# Reading a nanobody interface on Segregation and condensation protein B

The surface this nanobody covers is made of neighbouring loops and helices on Segregation and condensation protein B from Campylobacterales (the sequence may be one domain of it). Nothing here is measured at the bench: the structures and every change in binding are computed predictions.

Target sequence: MNDEEINIMVLLLAISKMENNETLKDVMFQLENAGAFSLKESKKLIKELKNNKLIIDDKLSFSGIQKAKEAEKFFKI

Starting nanobody: EVQLVESGGGLVQPGGSLRLSCAASGFTFSSANMAWFRQAPGKEREFVAESFSEDDTVYGASVVGRFTMSRDDSKNTVYLQMNSLRAEDTAVYYCAARTSSTGRNSGGYWGQGTLVTVSS

Here is the predicted structure of the unmutated complex.
């Protein structure tokens, strides 16, 4: 599994844990501040998630939720 | 009022086929993301398929190549054609919908389910 695949899983998991008052932008800043990856990388990955329809209307699709559950199992959390 | 009503479940032999339907009402169907899920007794609910449009569908790994989801926007209906059925496909199958107005934490709209039993 390459770094991009790991970062996608981290991002999906972070989005799945968003509080109701948070935006995707908040998540991207949180990940950068935590040292996971840059804001620029987050924007690239968000665009990819939207292109693959894992994000629709700034929310996870059913497929996006499934991928987030798989990421949760992968990280055993 | 949103309603999703599944039908077409039943008893079928291994290797057989079955077609499920889900009639939807109470929302703008053409703009909705429609999905099928299933849940076997004692197991977690499993993603089966999601349709984004009449031509854009993704499948769960356990069913790819055997199941085909389709939608007919003129009839507000989604279908699941299940071929080459196996015992492990035995489950209650649920139709689900998410719209642009669906809250992130709501989980969408869900039907009551239809039972599929694959047994000789």
């Amino acid at each position: 599994m390459n770094d991009e695949e790991i970062n996608i899983m981290v991002l999906l998991l972070a989005i799945s844990k968003m509080e109701n008052n948070e935006t995707l932008k908040d998540v991207m800043f949180q990940l950068e501040n935590a040292g996971a990856f840059s804001l620029k990388e987050s924007k690239k990955l968000i665009k990819e998630l939207k292109n693959n329809k894992l994000i629709i209307d700034d929310k996870l699709s059913f497929s996006g939720i499934q991928k987030a559950k798989e990421a949760e199992k992968f990280f055993k959390i | 009022e949103v309603q999703l009503v599944e039908s077409g479940g039943g008893l079928v032999q291994p290797g057989g086929s079955l077609r499920l339907s889900c009639a939807a009402s109470g929302f703008t169907f053409s703009s909705a993301n429609m999905a099928w899920f299933r849940q076997a007794p004692g197991k977690e609910r499993e993603f089966v398929a999601e349709s984004f449009s009449e031509d854009d569908t993704v499948y769960g790994a356990s069913v790819v190549g055997r199941f085909t989801m389709s939608r007919d926007d003129s009839k507000n209906t989604v279908y699941l054609q299940m071929n080459s059925l196996r015992a492990e496909d035995t489950a209650v199958y649920y139709c689900a919908a998410r719209t642009s107005s669906t809250g992130r934490n709501s989980g969408g709209y869900w039907g009551q389910g239809t039972l599929v039993t694959v047994s000789s």

Numbering runs sequentially along each chain, without an antibody scheme, and all mutations are in the binder.

At the start, binder Ala35, Phe37, Glu50, Ala96 and Arg98 surround target Phe62. In CDR2, Glu50 also hydrogen-bonds to target Ser63, and Asp56 forms a salt bridge with target Lys53. CDR3 runs past target Lys59 toward target Met18 and Asn20. Each variant is built from and compared with the working design, the best so far.

## Variant 1

Q: What does Phe52→Tyr + Arg98→Phe + Arg104→Gln do?

A: It ranks far worse. Beforehand, binder Phe52 rests on target Lys53 and Ser61, Arg98 on target Phe62, and Arg104 on target Met18 and Lys59. The variant has no reliable placement on the target, so no single mutation can be blamed.

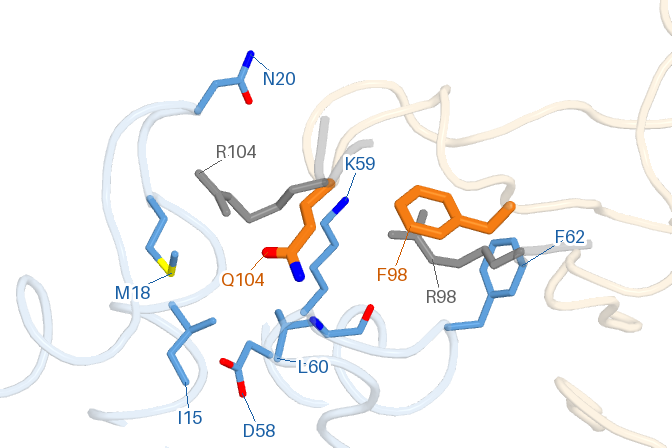
Arg104→Gln and Arg98→Phe near target Met18, Lys59 and Phe62, with old side chains gray, new ones orange and target residues blue. Throughout, dashed lines are the polar contacts of just the one model drawn; only those that persist from model to model count as bonds in the text.

## Variant 2

Q: How does Ser100→Ala fare in CDR3?

A: The ranking is about the same. Either residue hydrogen-bonds to target Lys59 through its own backbone, which suggests that the serine hydroxyl is dispensable. Binder Arg104 gains a bond to the backbone of target Asp58, but the working design stays.

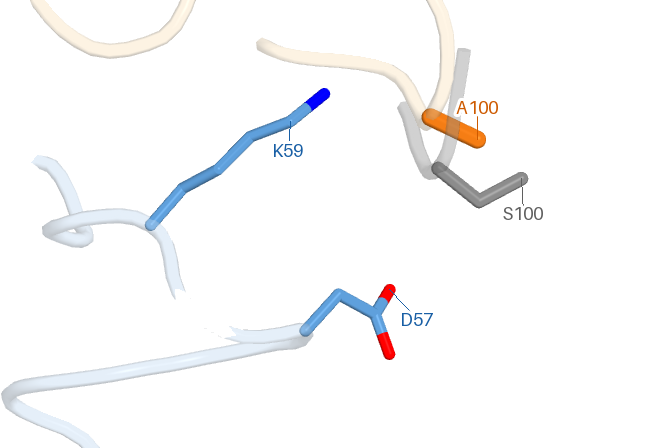
Ser100→Ala beside target Asp57 and Lys59.

## Variant 3

Q: What follows from Asn33→Glu + Asp56→Phe?

A: Predicted binding is essentially unchanged, and neither is kept. In CDR1, Asn33 only grazes the target, whereas Glu33 lies against target Ser61 and Phe62 and bonds to the latter's backbone. Binder Phe56 trades the salt bridge for packing against target Lys53. Gains and losses may cancel.

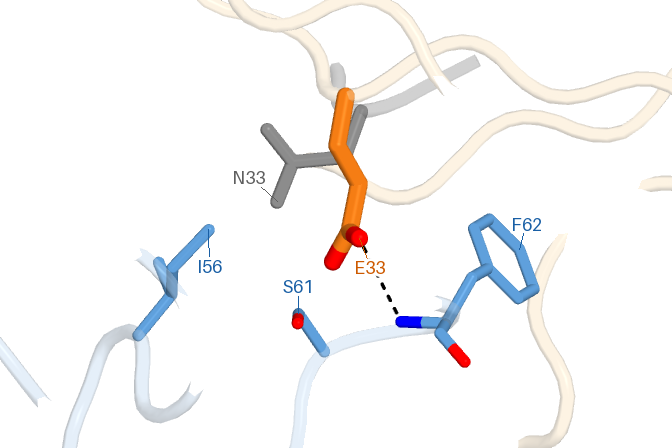
Asn33→Glu with target Ile56, Ser61 and Phe62.

## Variant 4

Q: How does CDR3 respond to Ala96→Phe + Arg104→Tyr?

A: The variant is expected to be a much weaker binder. No dependable complex emerges. Binder Ala96 sits against target Phe62, where an added ring might not fit, but the simultaneous replacement of Arg104 leaves the cause open.

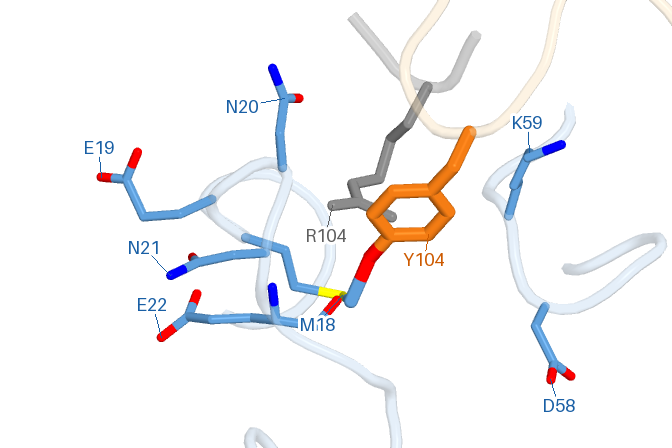
Arg104→Tyr near target Met18, Asn20 and Lys59.

## Variant 5

Q: What is the effect of Thr99→Asp?

A: The modelled interface holds level. Binder Thr99, in CDR3, only brushes target Lys59, while Asp99 reaches it with a backbone hydrogen bond. That bond brings no clear benefit, and the threonine stays.

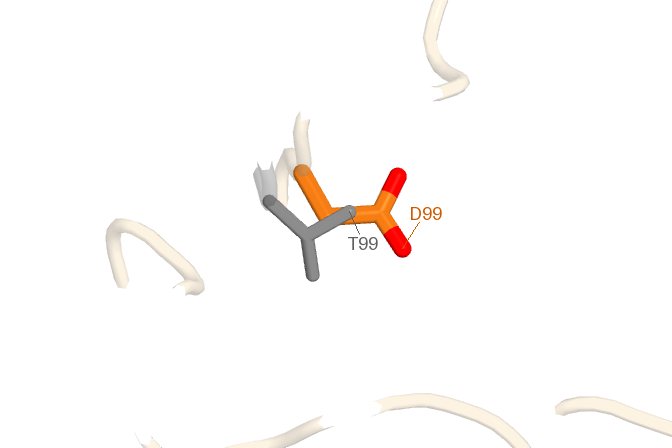
Thr99→Asp, with no target residue close enough to draw.

## Variant 6

Q: Where does Phe52→Gln + Thr102→Ser + Gly103→Asp lead?

A: It ranks worse, and its position on the target is uncertain. The variant removes the CDR2 ring lying on target Lys53 and Ser61 and alters the CDR3 stretch beside target Lys59. Lost aromatic packing or lost glycine flexibility could be responsible.

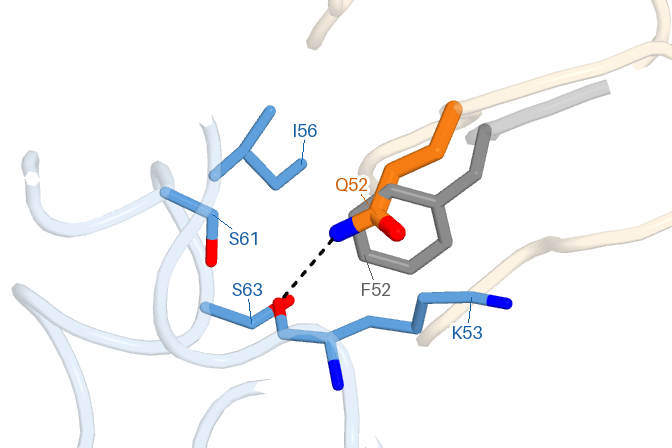
Phe52→Gln among target Lys53, Ile56, Ser61 and Ser63.

## Variant 7

Q: What happens with Met34→Leu in CDR1?

A: Predicted binding hardly moves. Neither hydrophobic side chain makes lasting contact with the target, so the swap plausibly leaves the interface undisturbed. It is not adopted.

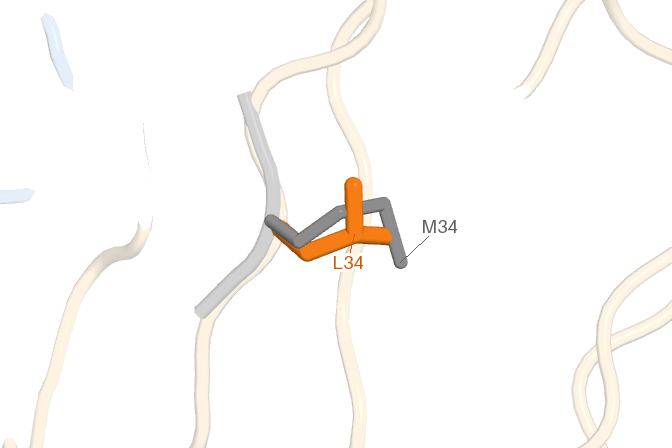
Met34→Leu, with no target residue within drawing range.

## Variant 8

Q: What comes of Asp56→Arg + Ala96→Ser + Ser100→Tyr?

A: The combination is predicted to diminish binding greatly, leaving no credible pose. Binder Arg56 would face target Lys53 with a like charge in place of the salt bridge. A hydroxyl beside target Phe62 or a bulky ring near target Lys59 could also contribute.

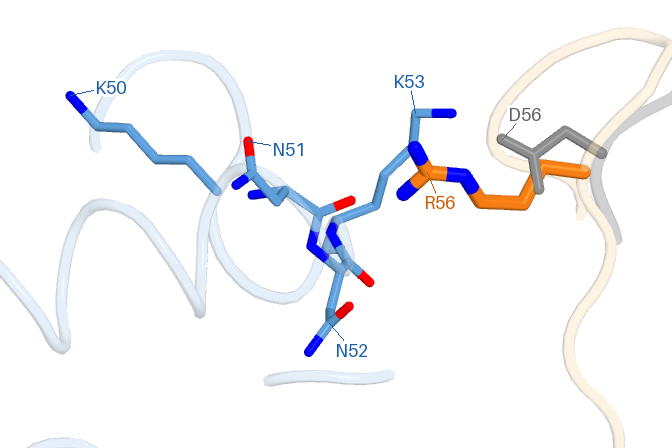
Asp56→Arg, laid onto the earlier design's pose, near target Lys50 and Lys53.

## Variant 9

Q: What does Thr102→Ser do on its own?

A: It ranks level with the working design, which stays. The backbone hydrogen bond to target Lys59 survives, so the threonine methyl seems unimportant. This points toward the other mutations in variant 6.

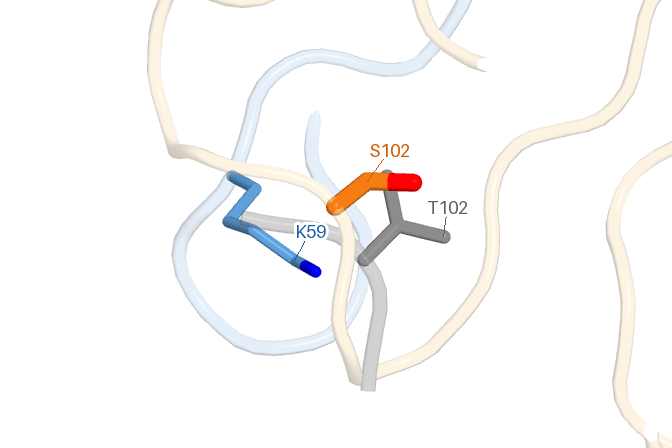
Thr102→Ser next to target Lys59.

## Variant 10

Q: How does Thr57→Gln fare in CDR2?

A: This variant is expected to be a stronger binder and becomes the working design. Neither residue touches the target consistently, so the contacts do not explain the gain.

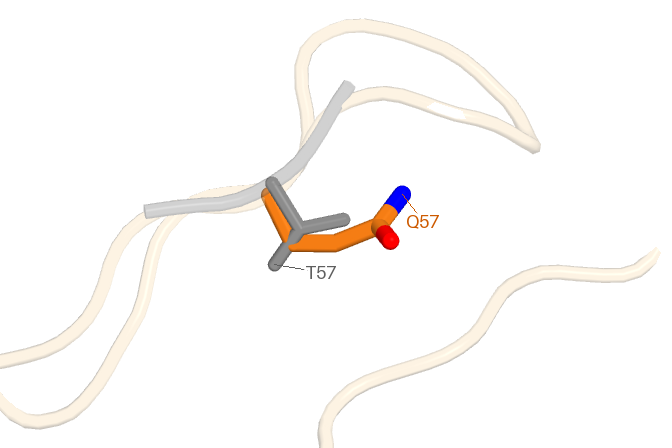
Thr57→Gln, with no target residue near enough to show.

## Variant 11

Q: What is the effect of Asp56→Glu + Arg98→Gln + Arg104→Lys?

A: The modelled interface improves, and all three are carried forward. Binder Glu56 preserves the packing and salt bridge with target Lys53. Binder Arg98 holds a positive charge close to target Lys59; neutral Gln98 removes it, packs against target Ser61 and Phe62, and hydrogen-bonds to the backbone of target Leu60 and Phe62.

Lys104 retains the arginine's contacts and adds a bond from its own backbone to target Asn20, while binder Asn105 switches from target Asn20 to the backbone of target Ser16. Relieved repulsion is a plausible explanation, though no mutation is isolated.

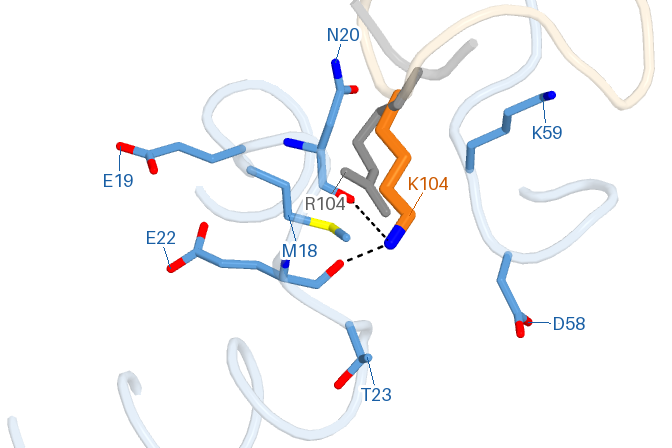
Arg104→Lys among target Met18, Asn20, Glu22 and Lys59.

## Variant 12

Q: What follows from Val58→Gly + Lys104→Arg + Gly107→Pro?

A: The variant ranks worse. Binder Arg104 keeps only the packing on target Met18, losing the lysine's bonds to target Asn20 and Glu22. Gly58 gives up a faint contact with target Ser63, and Pro107, like the glycine, skims target Phe62. Binder Gln98 and Thr99 also lose hydrogen bonds, suggesting that CDR3 shifts.

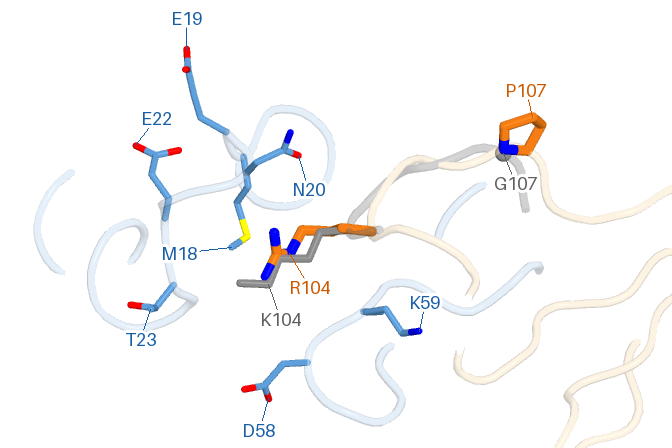
Lys104→Arg and Gly107→Pro, with target Met18, Asn20, Glu22 and Lys59.

## Variant 13

Q: How does Asn33→Met + Val58→Thr + Lys104→Asn compare?

A: The modelled interface deteriorates sharply. Binder Met33 adds packing on target Ile56, Ser61 and Phe62, and Thr58 stays marginal. The shorter Asn104 keeps only target Lys59, while binder Phe47 and Gln98 lose contacts around target Phe62. New packing in one place apparently cannot offset disruption elsewhere.

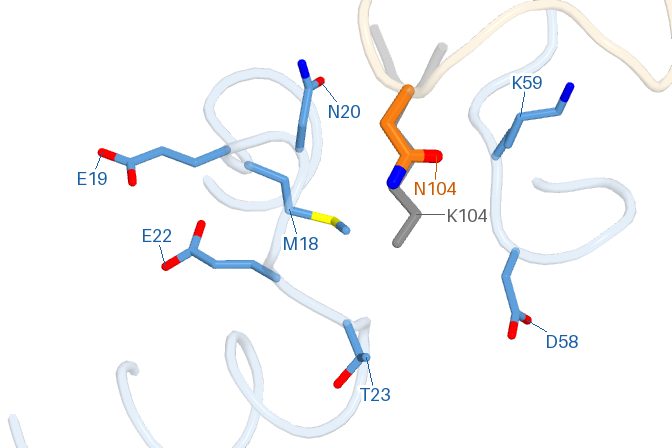
Lys104→Asn near target Met18, Asn20, Glu22 and Lys59.

## Variant 14

Q: What happens with Ala35→Ile + Ser100→Glu?

A: A far weaker binder is expected, with no settled pose. Binder Ala35 lines the pocket for target Phe62, which a branched isoleucine could crowd. Glu100 could instead repel nearby target Asp57; the two effects cannot be separated.

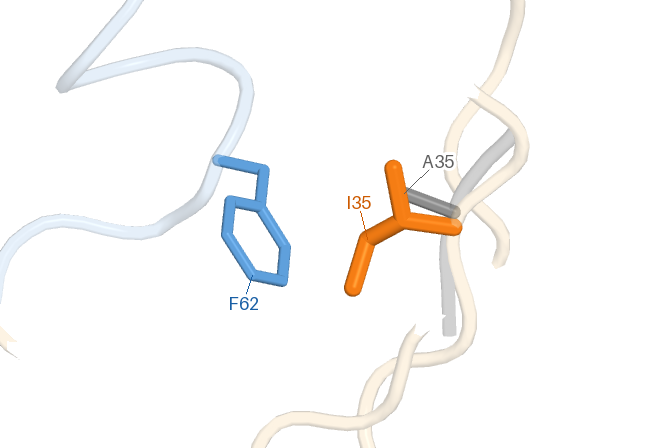
Ala35→Ile against target Phe62.

## Variant 15

Q: What comes of Thr99→Asp + Lys104→Pro?

A: The pair is predicted to boost binding and enters the working design. Binder Asp99 keeps the backbone bond to target Lys59. Pro104 gives up the lysine's hydrogen bonds and only grazes target Met18, Asn20 and Lys59. Binder Asn33 gains packing on target Ile56 and Ser100 a backbone bond to target Asp57, while Gln98 and Asn105 lose bonds to target Phe62 and Ser16, respectively.

Proline may stiffen CDR3 in a useful shape. However, Asp99 was neutral alone only in an earlier design, so the credit remains shared.

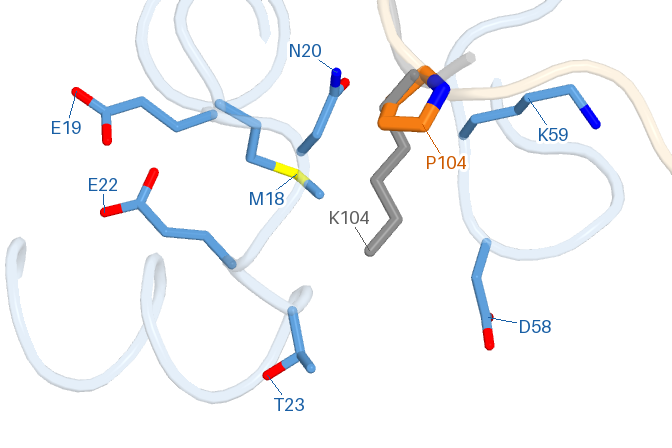
Lys104→Pro beside target Met18, Asn20 and Lys59.

## Variant 16

Q: Where does Phe52→Gln + Gln98→Val + Gly103→Glu lead?

A: It ranks far worse and cannot be placed reliably. Binder Phe52, now lying on target Lys53 and Ile56, loses its ring, and a valine side chain cannot reproduce Gln98's bond to the backbone of target Leu60. As in variant 6, Gly103 also becomes acidic, so blame is uncertain.

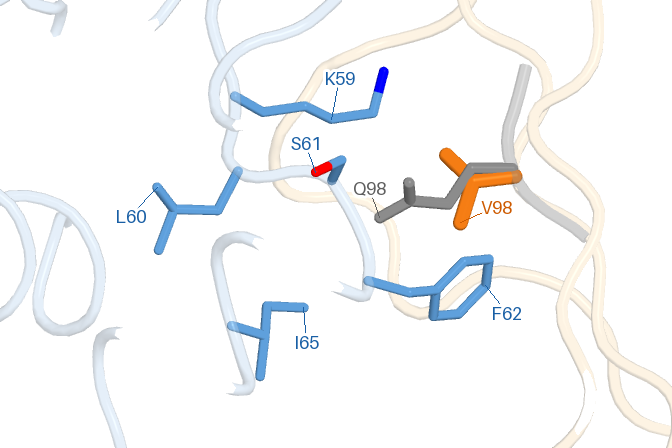
Gln98→Val, laid onto the earlier design's pose, near target Leu60, Ser61 and Phe62.

## Variant 17

Q: What does Thr102→Pro do in CDR3?

A: It is predicted to diminish binding severely. The backbone bond to target Lys59 disappears, as do contacts from binder Asn33, Phe47 and Ser100. Proline lacks an amide hydrogen and restricts the backbone, which may explain why it disrupts a bond that serine preserves.

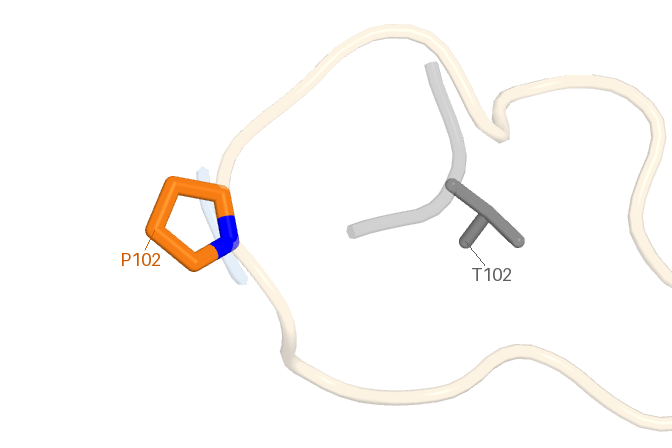
Thr102→Pro, with the old binder laid onto the new pose and no target residue close enough to draw.

## Variant 18

Q: What is the effect of Glu56→Gly in CDR2?

A: The modelled interface deteriorates. Both the salt bridge and the packing with target Lys53 vanish, and binder Asn33, Gln98 and Ser100 lose contacts too. Recalling Phe56 in variant 3, the position seems to benefit from a side chain that engages this lysine, by charge or by packing.

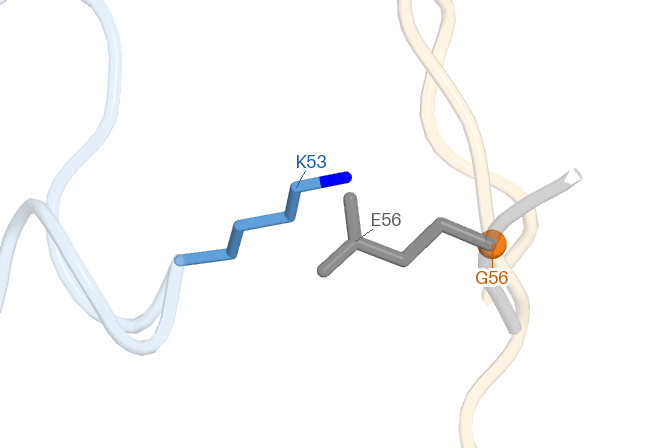
Glu56→Gly opposite target Lys53.

## Variant 19

Q: How does Ser100→Ala fare in the present working design?

A: The ranking barely changes, and the serine stays. Alanine keeps the backbone bond, now to target Asp57, and binder Gln98 picks up packing on target Lys59. Again the hydroxyl appears unnecessary.

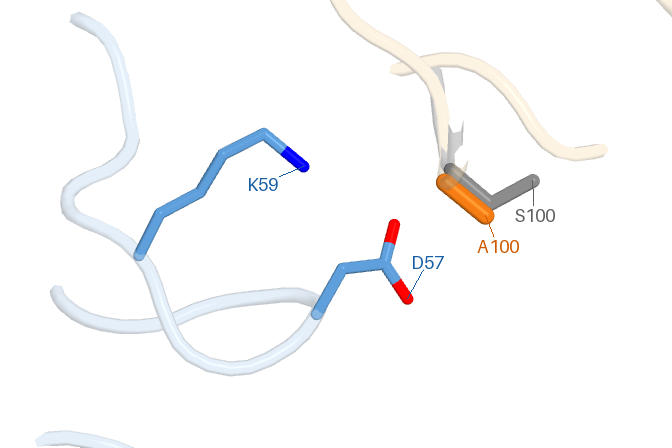
Ser100→Ala with target Asp57 and Lys59.

## The resulting design

Variant 15 is the best overall, carrying Asp56→Glu + Thr57→Gln + Arg98→Gln + Thr99→Asp + Arg104→Pro. It ranks far better than the start, and its interface is predicted with confidence.

Final nanobody: EVQLVESGGGLVQPGGSLRLSCAASGFTFSSANMAWFRQAPGKEREFVAESFSEDEQVYGASVVGRFTMSRDDSKNTVYLQMNSLRAEDTAVYYCAAQDSSTGPNSGGYWGQGTLVTVSS

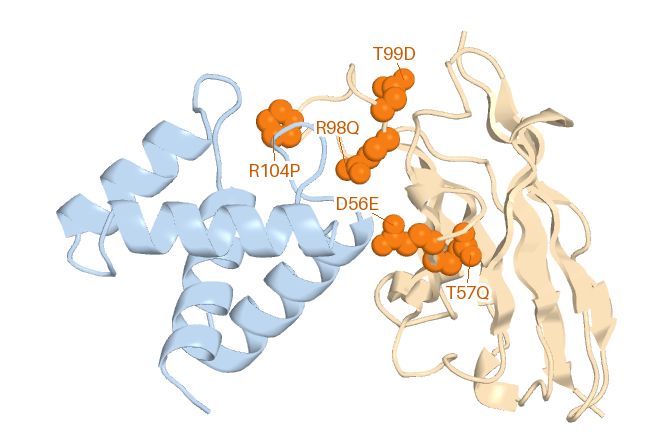
The whole final complex, with the target pale blue, the binder pale orange and side chains that differ from the start as orange spheres.

## What this target wants from a binder

The predictions favor a snug pocket around target Phe62, with small binder Ala35 and Ala96, aromatic Phe37 and Phe47, and Glu50 bonding to the target backbone and Ser63. Neutral, polar Gln98 suits the rim near target Lys59 and Leu60. Target Lys53 is well served by binder Phe52 and an acidic side chain at binder position 56.

In CDR3, binder positions 99, 100 and 102 hold target Lys59 and Asp57 through backbone bonds, and modest side-chain swaps there are tolerated. Binder Pro104 is favored alongside Asp99, and Gln57 helps for reasons the contacts do not reveal.

The clearest things to avoid in the binder are proline at 102 and glycine at 56. Extra bulk at 35, 96 or 100, arginine at 56, and replacement of Phe52 or Gly103 also look unfavorable, though they appear only in combination with other mutations.